The binder, a nanobody, covers a surface of human ENPP4 that combines an aromatic pocket, a loop bearing acidic side chains and a neighbouring helical face rich in charged residues. A computer model judges each mutation from a predicted interface, so neither the structures nor the outcomes are measured.

Target sequence: LPPKLLLVSFDGFRADYLKNYEFPHLQNFIKEGVLVEHVKNVFITKTFPNHYSIVTGLYEESHGIVANSMYDAVTKKHFSDSNDKDPFWWNEAVPIWVTNQLQENRSSAAAMWPGTDVPIHDTISSYFMNYNSSVSFEERLNNITMWLNNSNPPVTFATLYWEEPDASGHKYGPEDKENMSRVLKKIDDLIGDLVQRLKMLGLWENLNVIITSDHGMTQCSQDRLINLDSCIDHSYYTLIDLSPVAAILPKINRTEVYNKLKNCSPHMNVYLKEDIPNRFYYQHNDRIQPIILVADEGWTIVLNESSQKLGDHGYDNSLPSMHPFLAAHGPAFHKGYKHSTINIVDIYPMMCHILGLKPHPNNGTFGHTKCLLVDQWCI

Starting nanobody: EVQLVESGGGLVQPGGSLRLSCAASGFTFDDYAMSWVRQAPGKGLEWVADIKQDGSEKYYVDSVKGRFTISRDNAKKSLYLQMNSLRAEDTAVYYCAKESYNILTGYSFDYRGQGTLVTVSS

Co-folded model of the target and the binder:
Amino acid sequence: LPPKLLLVSFDGFRADYLKNYEFPHLQNFIKEGVLVEHVKNVFITKTFPNHYSIVTGLYEESHGIVANSMYDAVTKKHFSDSNDKDPFWWNEAVPIWVTNQLQENRSSAAAMWPGTDVPIHDTISSYFMNYNSSVSFEERLNNITMWLNNSNPPVTFATLYWEEPDASGHKYGPEDKENMSRVLKKIDDLIGDLVQRLKMLGLWENLNVIITSDHGMTQCSQDRLINLDSCIDHSYYTLIDLSPVAAILPKINRTEVYNKLKNCSPHMNVYLKEDIPNRFYYQHNDRIQPIILVADEGWTIVLNESSQKLGDHGYDNSLPSMHPFLAAHGPAFHKGYKHSTINIVDIYPMMCHILGLKPHPNNGTFGHTKCLLVDQWCI
Amino acid sequence: EVQLVESGGGLVQPGGSLRLSCAASGFTFDDYAMSWVRQAPGKGLEWVADIKQDGSEKYYVDSVKGRFTISRDNAKKSLYLQMNSLRAEDTAVYYCAKESYNILTGYSFDYRGQGTLVTVSS
């Protein structure tokens, strides 16, 4: 029987929520499986780039989804919610569901994972849902389990995406313990429902399940705003993305725009593209703009004097507040093992190993995750 | 075109009650969570309460718990805030907000009305 894998993301699930809140269902899942306490994600620490990094094993500069809002200077295309399904944006990499379903007698299924409703390299997930945030977790789970149980050729790789706790983290901020406790309790109940459904359908014992996330969340405040309009006239640049990493396309001489911005705030770093720190692996793609602004943790770049968010992400990927976790259970994984840290790009080669797929060239290191797997020598 | 029209504000003594209403049009009301937000004089916006699409879940900022009740009538495309035991610190312009979550841009409030002023003064 071919190995099967279900990859689940709860968006914006900060790693230290596991220590600071109670998760009876997730803790039972971990107890019988593995936990990676911190996953070091890719810069910028935004949703689309990090979800694509998980499934390609590539840094953002290599897979081409470099932000949630992008501009390609060669083609003059803008990436937006009306244009996010254009294969042009996604075709710089091959995600694991494409590789999987091109194998003989295999298919892939997806419930809302970013990119799975796009035909990438002329190949769309065999079973998928068009993205719609109004669709309940229960309906997403019903579709995924139906496809895992009843498809020919069999679904061997499935993805499931849920918008919380990201939405609530933005709304309340991660420091609002009462509201976040309520939200995280509901997420734990959904994990319980997931596990129970898999058991009831007879899938649990032979399905590998990874529960992870793309990034964390940090507290913001109306007292921590950087007003970009107070530093530079809007007419000097085109704004491609705003906060916490602003993407600036100069309309005049780049050095002149840089000089106007560089002393704008002590709480913001201003980089020419070639000066972006090497540790970000965020330089070698035409979609990365000539100037980026990187706010300090908890600071918000705005065009006016207010922000609607009490929590945000996208900051420096060295910040623990930006890190998600990874938990996994199934026949490929040890039981009761905890690991401190992996890189988010390491998940891809591990998943390829579990599925018996040849990974495309990538930035992950299989050795970082082999201790999670029963078929590997950890030492 | 999305329109949100707030009403029901006014002057009230501490300990009093007011009921705010919001008439919504230009979108499928049942598809969106809704919120009340407020802005006190010289302060930024503060989230007050929210309610899920079907009315099943209601959430409040700590300072109003037990005193305020959010509700919605999907047939009338209307949002309500019952405010009891009002205090001076509740003085603010109250806005009805359509919540939006976009996977690319994250969570946001769409508040579009002019708001309704609540003044709590002895």

Numbering is sequential along each chain and follows no antibody scheme. Each mutant is made from the template, the best design so far. At the start, the binder's CDR3 places I103 and L104 against target F48, its D50 and E99 form salt bridges with target K171, and CDR2 reaches target R182 and K186.

The first mutant combines I103Y, Y107E and F109H in CDR3 and ranks about level with the template, which is kept. Y103 retains the isoleucine's aromatic neighbours, reaches target P114 and hydrogen-bonds to target K85. E107 trades packing against target A167, H170 and K171 for a hydrogen bond to target Q308, which position 109 lets go. Gains and losses may cancel.

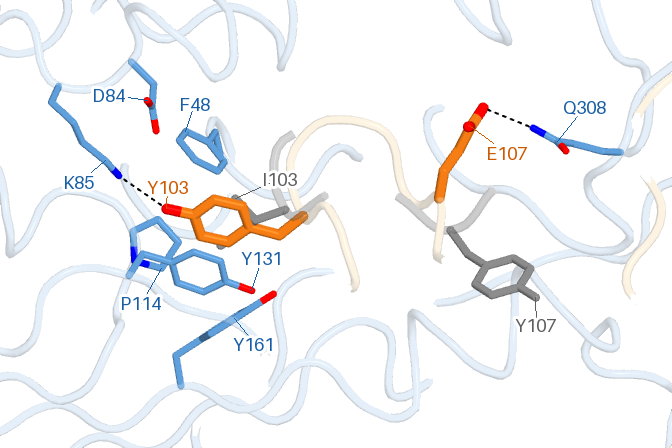
I103Y and Y107E near target F48, K85, P114 and Q308, with old side chains in gray, new ones in orange and target residues in blue. The close-ups each come from a single predicted structure, whose polar contacts are dashed; the description keeps to bonds found in a majority of the models.

With I103E, L104Y and Y107V, the design ranks far lower and is discarded. The new side chains cannot be placed reliably, so only the old contacts offer clues. I103 sits among target F48, Y131 and Y161, where burying a carboxylate is probably costly, although the other mutations may share the blame.

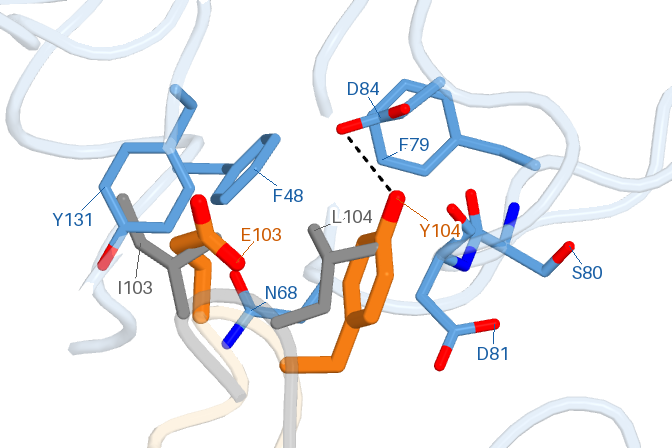
L104Y and I103E with target F48, N68, F79, D81 and Y131.

Pairing K52Y in CDR2 with G106D in CDR3 makes the modelled interface deteriorate slightly, and the template stands. Position 52 has no stable partner before or after. Where glycine only grazes target H170, D106 rests against it and forms a salt bridge with target K309, but also approaches target D166 and D312. That repulsion, with the loss of binder T105's backbone hydrogen bond to K309, may outweigh the gain.

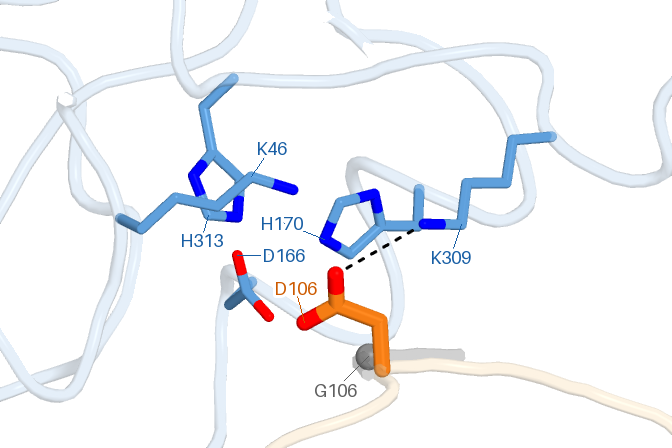
G106D among target D166, H170 and K309.

A mutant carrying K52W, Y107F and Y111H ranks far higher and becomes the template. Unlike the lysine, W52 engages the target, lying against K186 and hydrogen-bonding to Y172. Nearby, binder E57 gains a salt bridge and K58 a backbone hydrogen bond, both to target R182. F107 keeps only target K171 among its former partners, and position 111 still has no lasting contact. A better seated CDR2 is a plausible cause, but no mutation is tested alone.

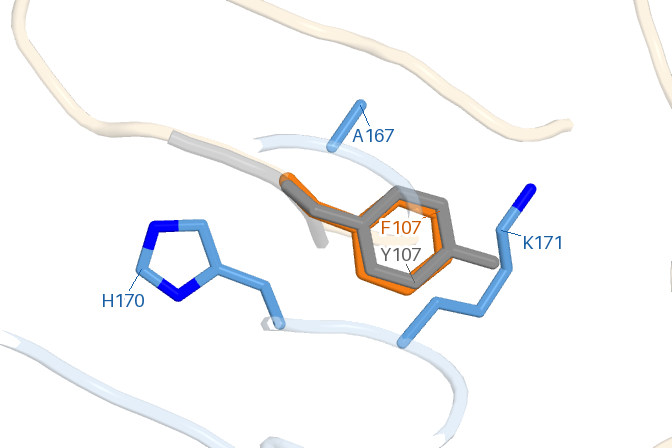
Y107F beside target A167, H170 and K171.

When E99W and F109Q are introduced in CDR3, the modelled interface deteriorates sharply, and both are dropped. The prediction gives no trustworthy placement for either. Tryptophan cannot reproduce the salt bridge from E99 to target K171, and glutamine removes the ring that lies against target Q308. Either loss could matter.

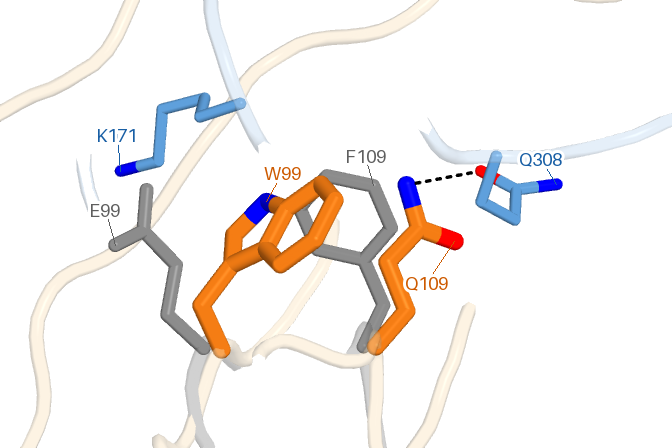
F109Q and E99W with target K171 and Q308.

I103W and L104K together improve the modelled interface and are carried forward. The broad indole of W103 keeps target F48, Y131 and Y161 and extends to M112, W113 and P114, apparently filling the pocket more fully. K104 gives up some of leucine's packing but preserves the backbone hydrogen bond to target N68 and adds salt bridges to target D81 and D84. Both suit their surroundings, and their contributions cannot be separated.

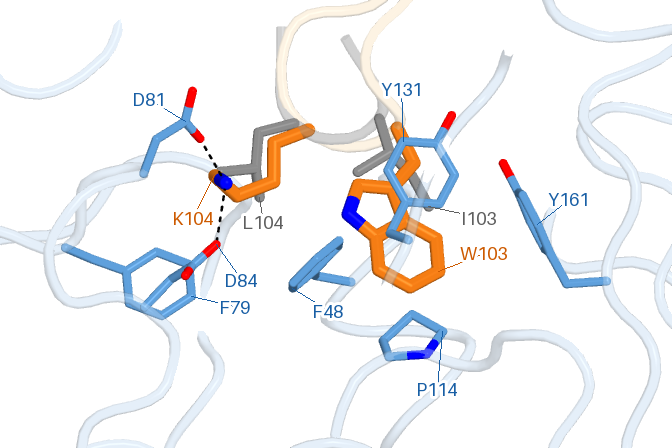
I103W and L104K among target F48, D81, D84, P114 and Y131.

T105R with F109Y leaves the ranking essentially unchanged, and neither is adopted here. T105 only brushes target K309, whereas R105 forms a salt bridge with target D81. Y109 leans on target Q308 as phenylalanine does. The new bridge may add little because binder K104 already pairs with D81.

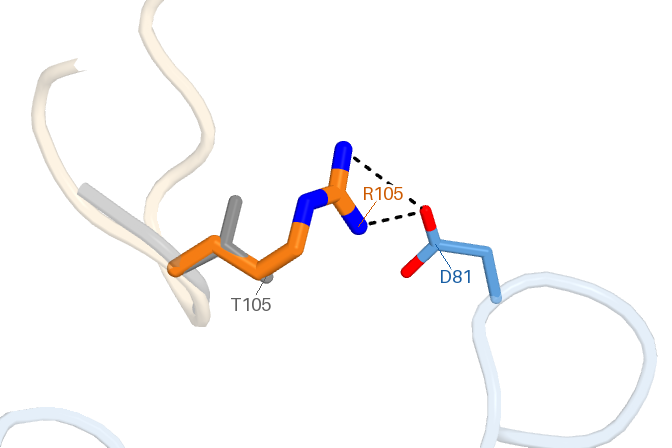
T105R next to target D81.

The single CDR3 mutation S108H also ranks about the same, so serine stays. Serine has no regular partner on the target, and histidine merely skims target Q308, probably too lightly to matter.

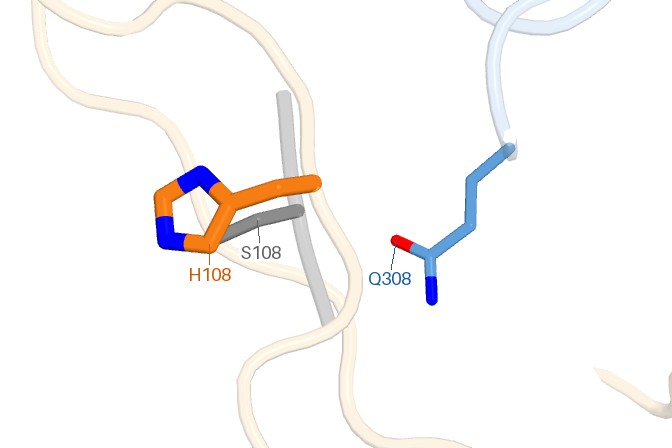
S108H near target Q308.

In CDR2, Y59L ranks lower and is rejected. The tyrosine lies across target Y172, N179, R182 and V183, and the smaller leucine no longer reaches V183. Binder W52 also loses its hydrogen bond to target Y172, and E57 its packing against target K186. Despite some gains elsewhere, this suggests that the ring helps position its CDR2 neighbours.

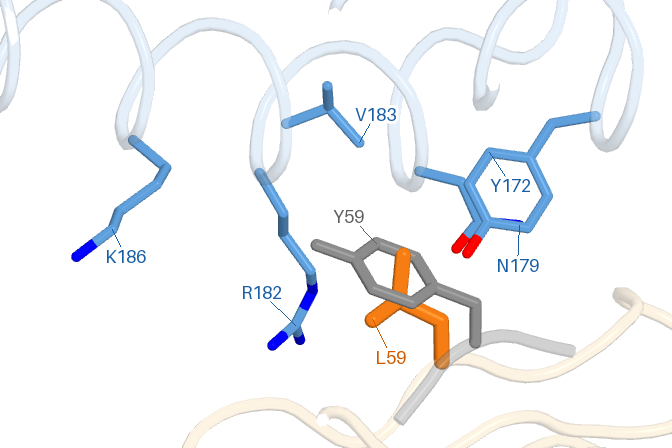
Y59L with target Y172, N179, R182, V183 and K186.

Combining K98R, K104Q and T105R in CDR3 improves the modelled interface, giving a new template. Q104 exchanges lysine's salt bridges for hydrogen bonds to the backbone of target N68 and S80, while R105 takes over the pairing with target D81. Binder W103 gains a backbone hydrogen bond to target Y131, and position 98 has no persistent contact in either form. Since the earlier mutant containing T105R brings no gain, arginine may work better beside a neutral residue at 104, though an indirect effect of R98 remains possible.

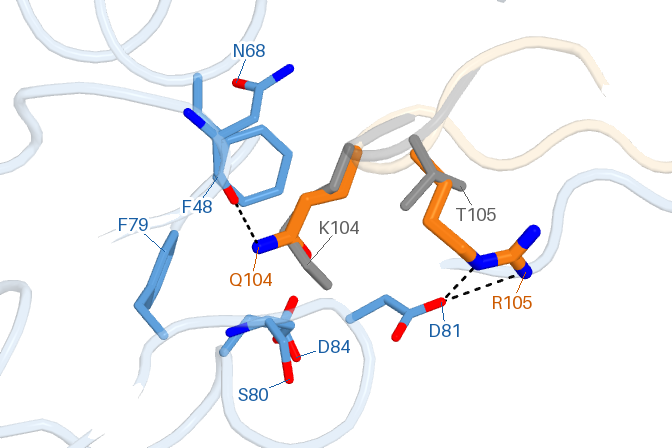
K104Q and T105R by target N68, S80, D81 and D84.

The mutant with A33D, D54S and F107Y ranks alongside the template and does not replace it. D33 gives CDR1 a salt bridge to target K171, perhaps redundant given binder D50 and E99. Position 54 has no settled contact, and either ring at 107 meets target H170 and K171. Elsewhere, hydrogen bonds are both made and lost.

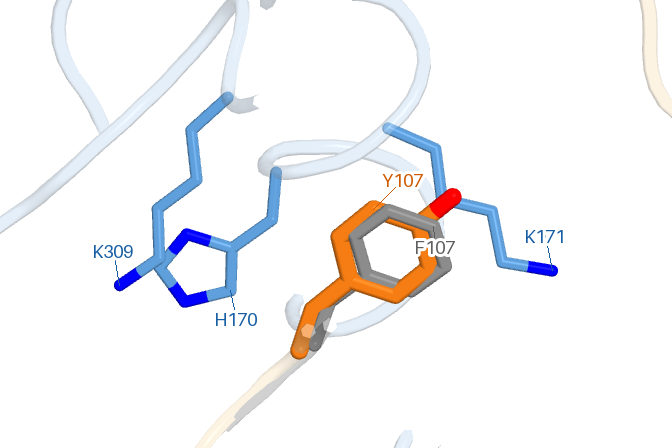
F107Y near target H170, K171 and K309.

On its own, D54S makes no appreciable difference to the ranking and is not kept. Neither aspartate nor serine at this CDR2 position engages the target consistently, which probably explains the tolerance.

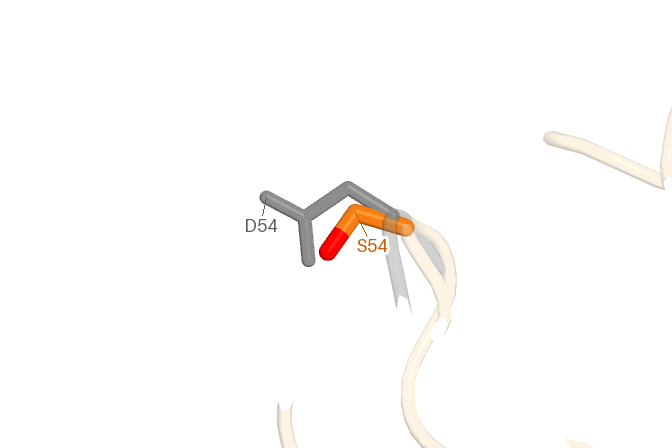
D54S, with no target residue close enough to be drawn.

With Y59Q, the modelled interface deteriorates greatly, so tyrosine remains. Glutamine adds a hydrogen bond to target R182 but, like leucine, loses target V183. Binder K58 also loses its backbone hydrogen bond to R182, E57 its packing against target K186, and K65 its salt bridge to target D176. A flexible polar side chain seems a poor substitute for the broad ring.

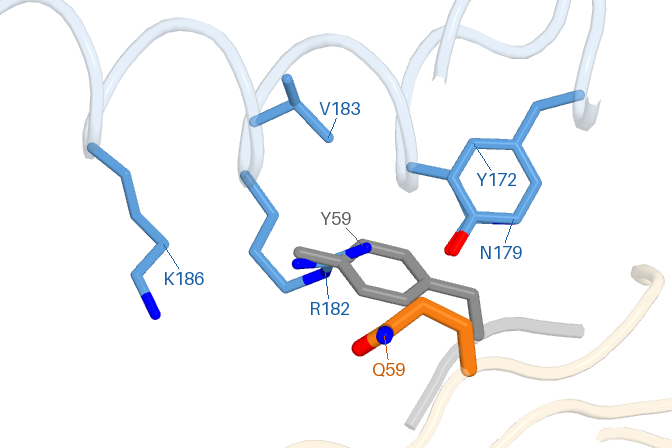
Y59Q with target Y172, N179, R182, V183 and K186.

W103N, R105H and F109Y produce a mutant that ranks lower and is set aside. N103 still touches target F48, Y131 and Y161 but falls short of M112, W113 and P114. H105 offers target D81 a hydrogen bond in place of a salt bridge, while Y109 stays against target Q308. The emptier pocket and the lost charge pair are the likeliest causes, though neither is isolated.

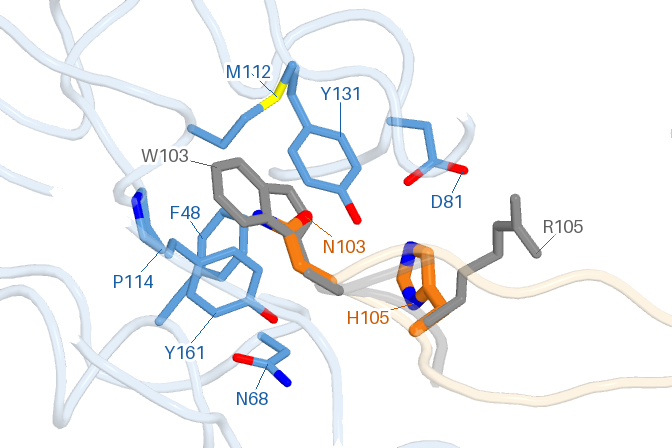
W103N and R105H among target F48, D81, M112, P114 and Y131.

The best design overall carries K52W, K98R, I103W, L104Q, T105R, Y107F and Y111H. It ranks far higher than the starting nanobody, and its interface is predicted with confidence.

Final nanobody: EVQLVESGGGLVQPGGSLRLSCAASGFTFDDYAMSWVRQAPGKGLEWVADIWQDGSEKYYVDSVKGRFTISRDNAKKSLYLQMNSLRAEDTAVYYCARESYNWQRGFSFDHRGQGTLVTVSS

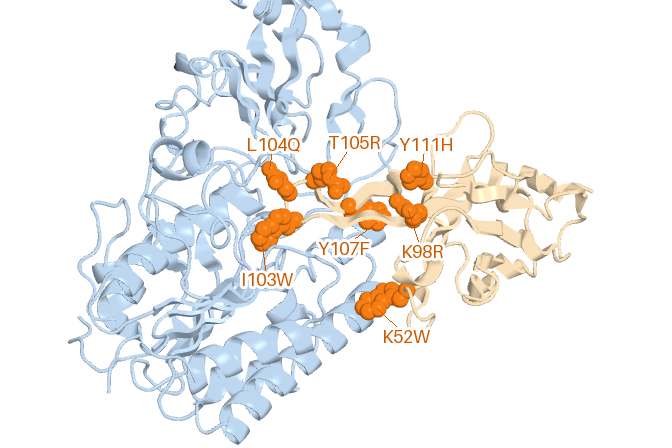
The whole final complex, with the target in pale blue, the binder in pale orange and side chains that differ from the start as orange spheres.

Against this target, the predictions favor a binder that holds both the pocket and the helical face. In CDR3, that means a large aromatic residue at 103 for the pocket around target F48 and W113, a hydrogen-bonding glutamine at 104, and a positive charge beside it for target D81. On the helical face, they favor tyrosine at binder position 59, tryptophan at 52, and acidic residues at 50, 57 and 99 opposite the target's lysines and arginine. Only the preference for Y59 rests on single mutations, with the rest inferred from combinations and contacts. Phenylalanine and tyrosine both appear acceptable at binder positions 107 and 109, and the changes tried at 54 and 108 matter little. The predictions argue against removing the ring at 59 and, less certainly, against a small polar or acidic residue at 103, an acid at 106, or giving up the salt bridge from binder E99 to target K171.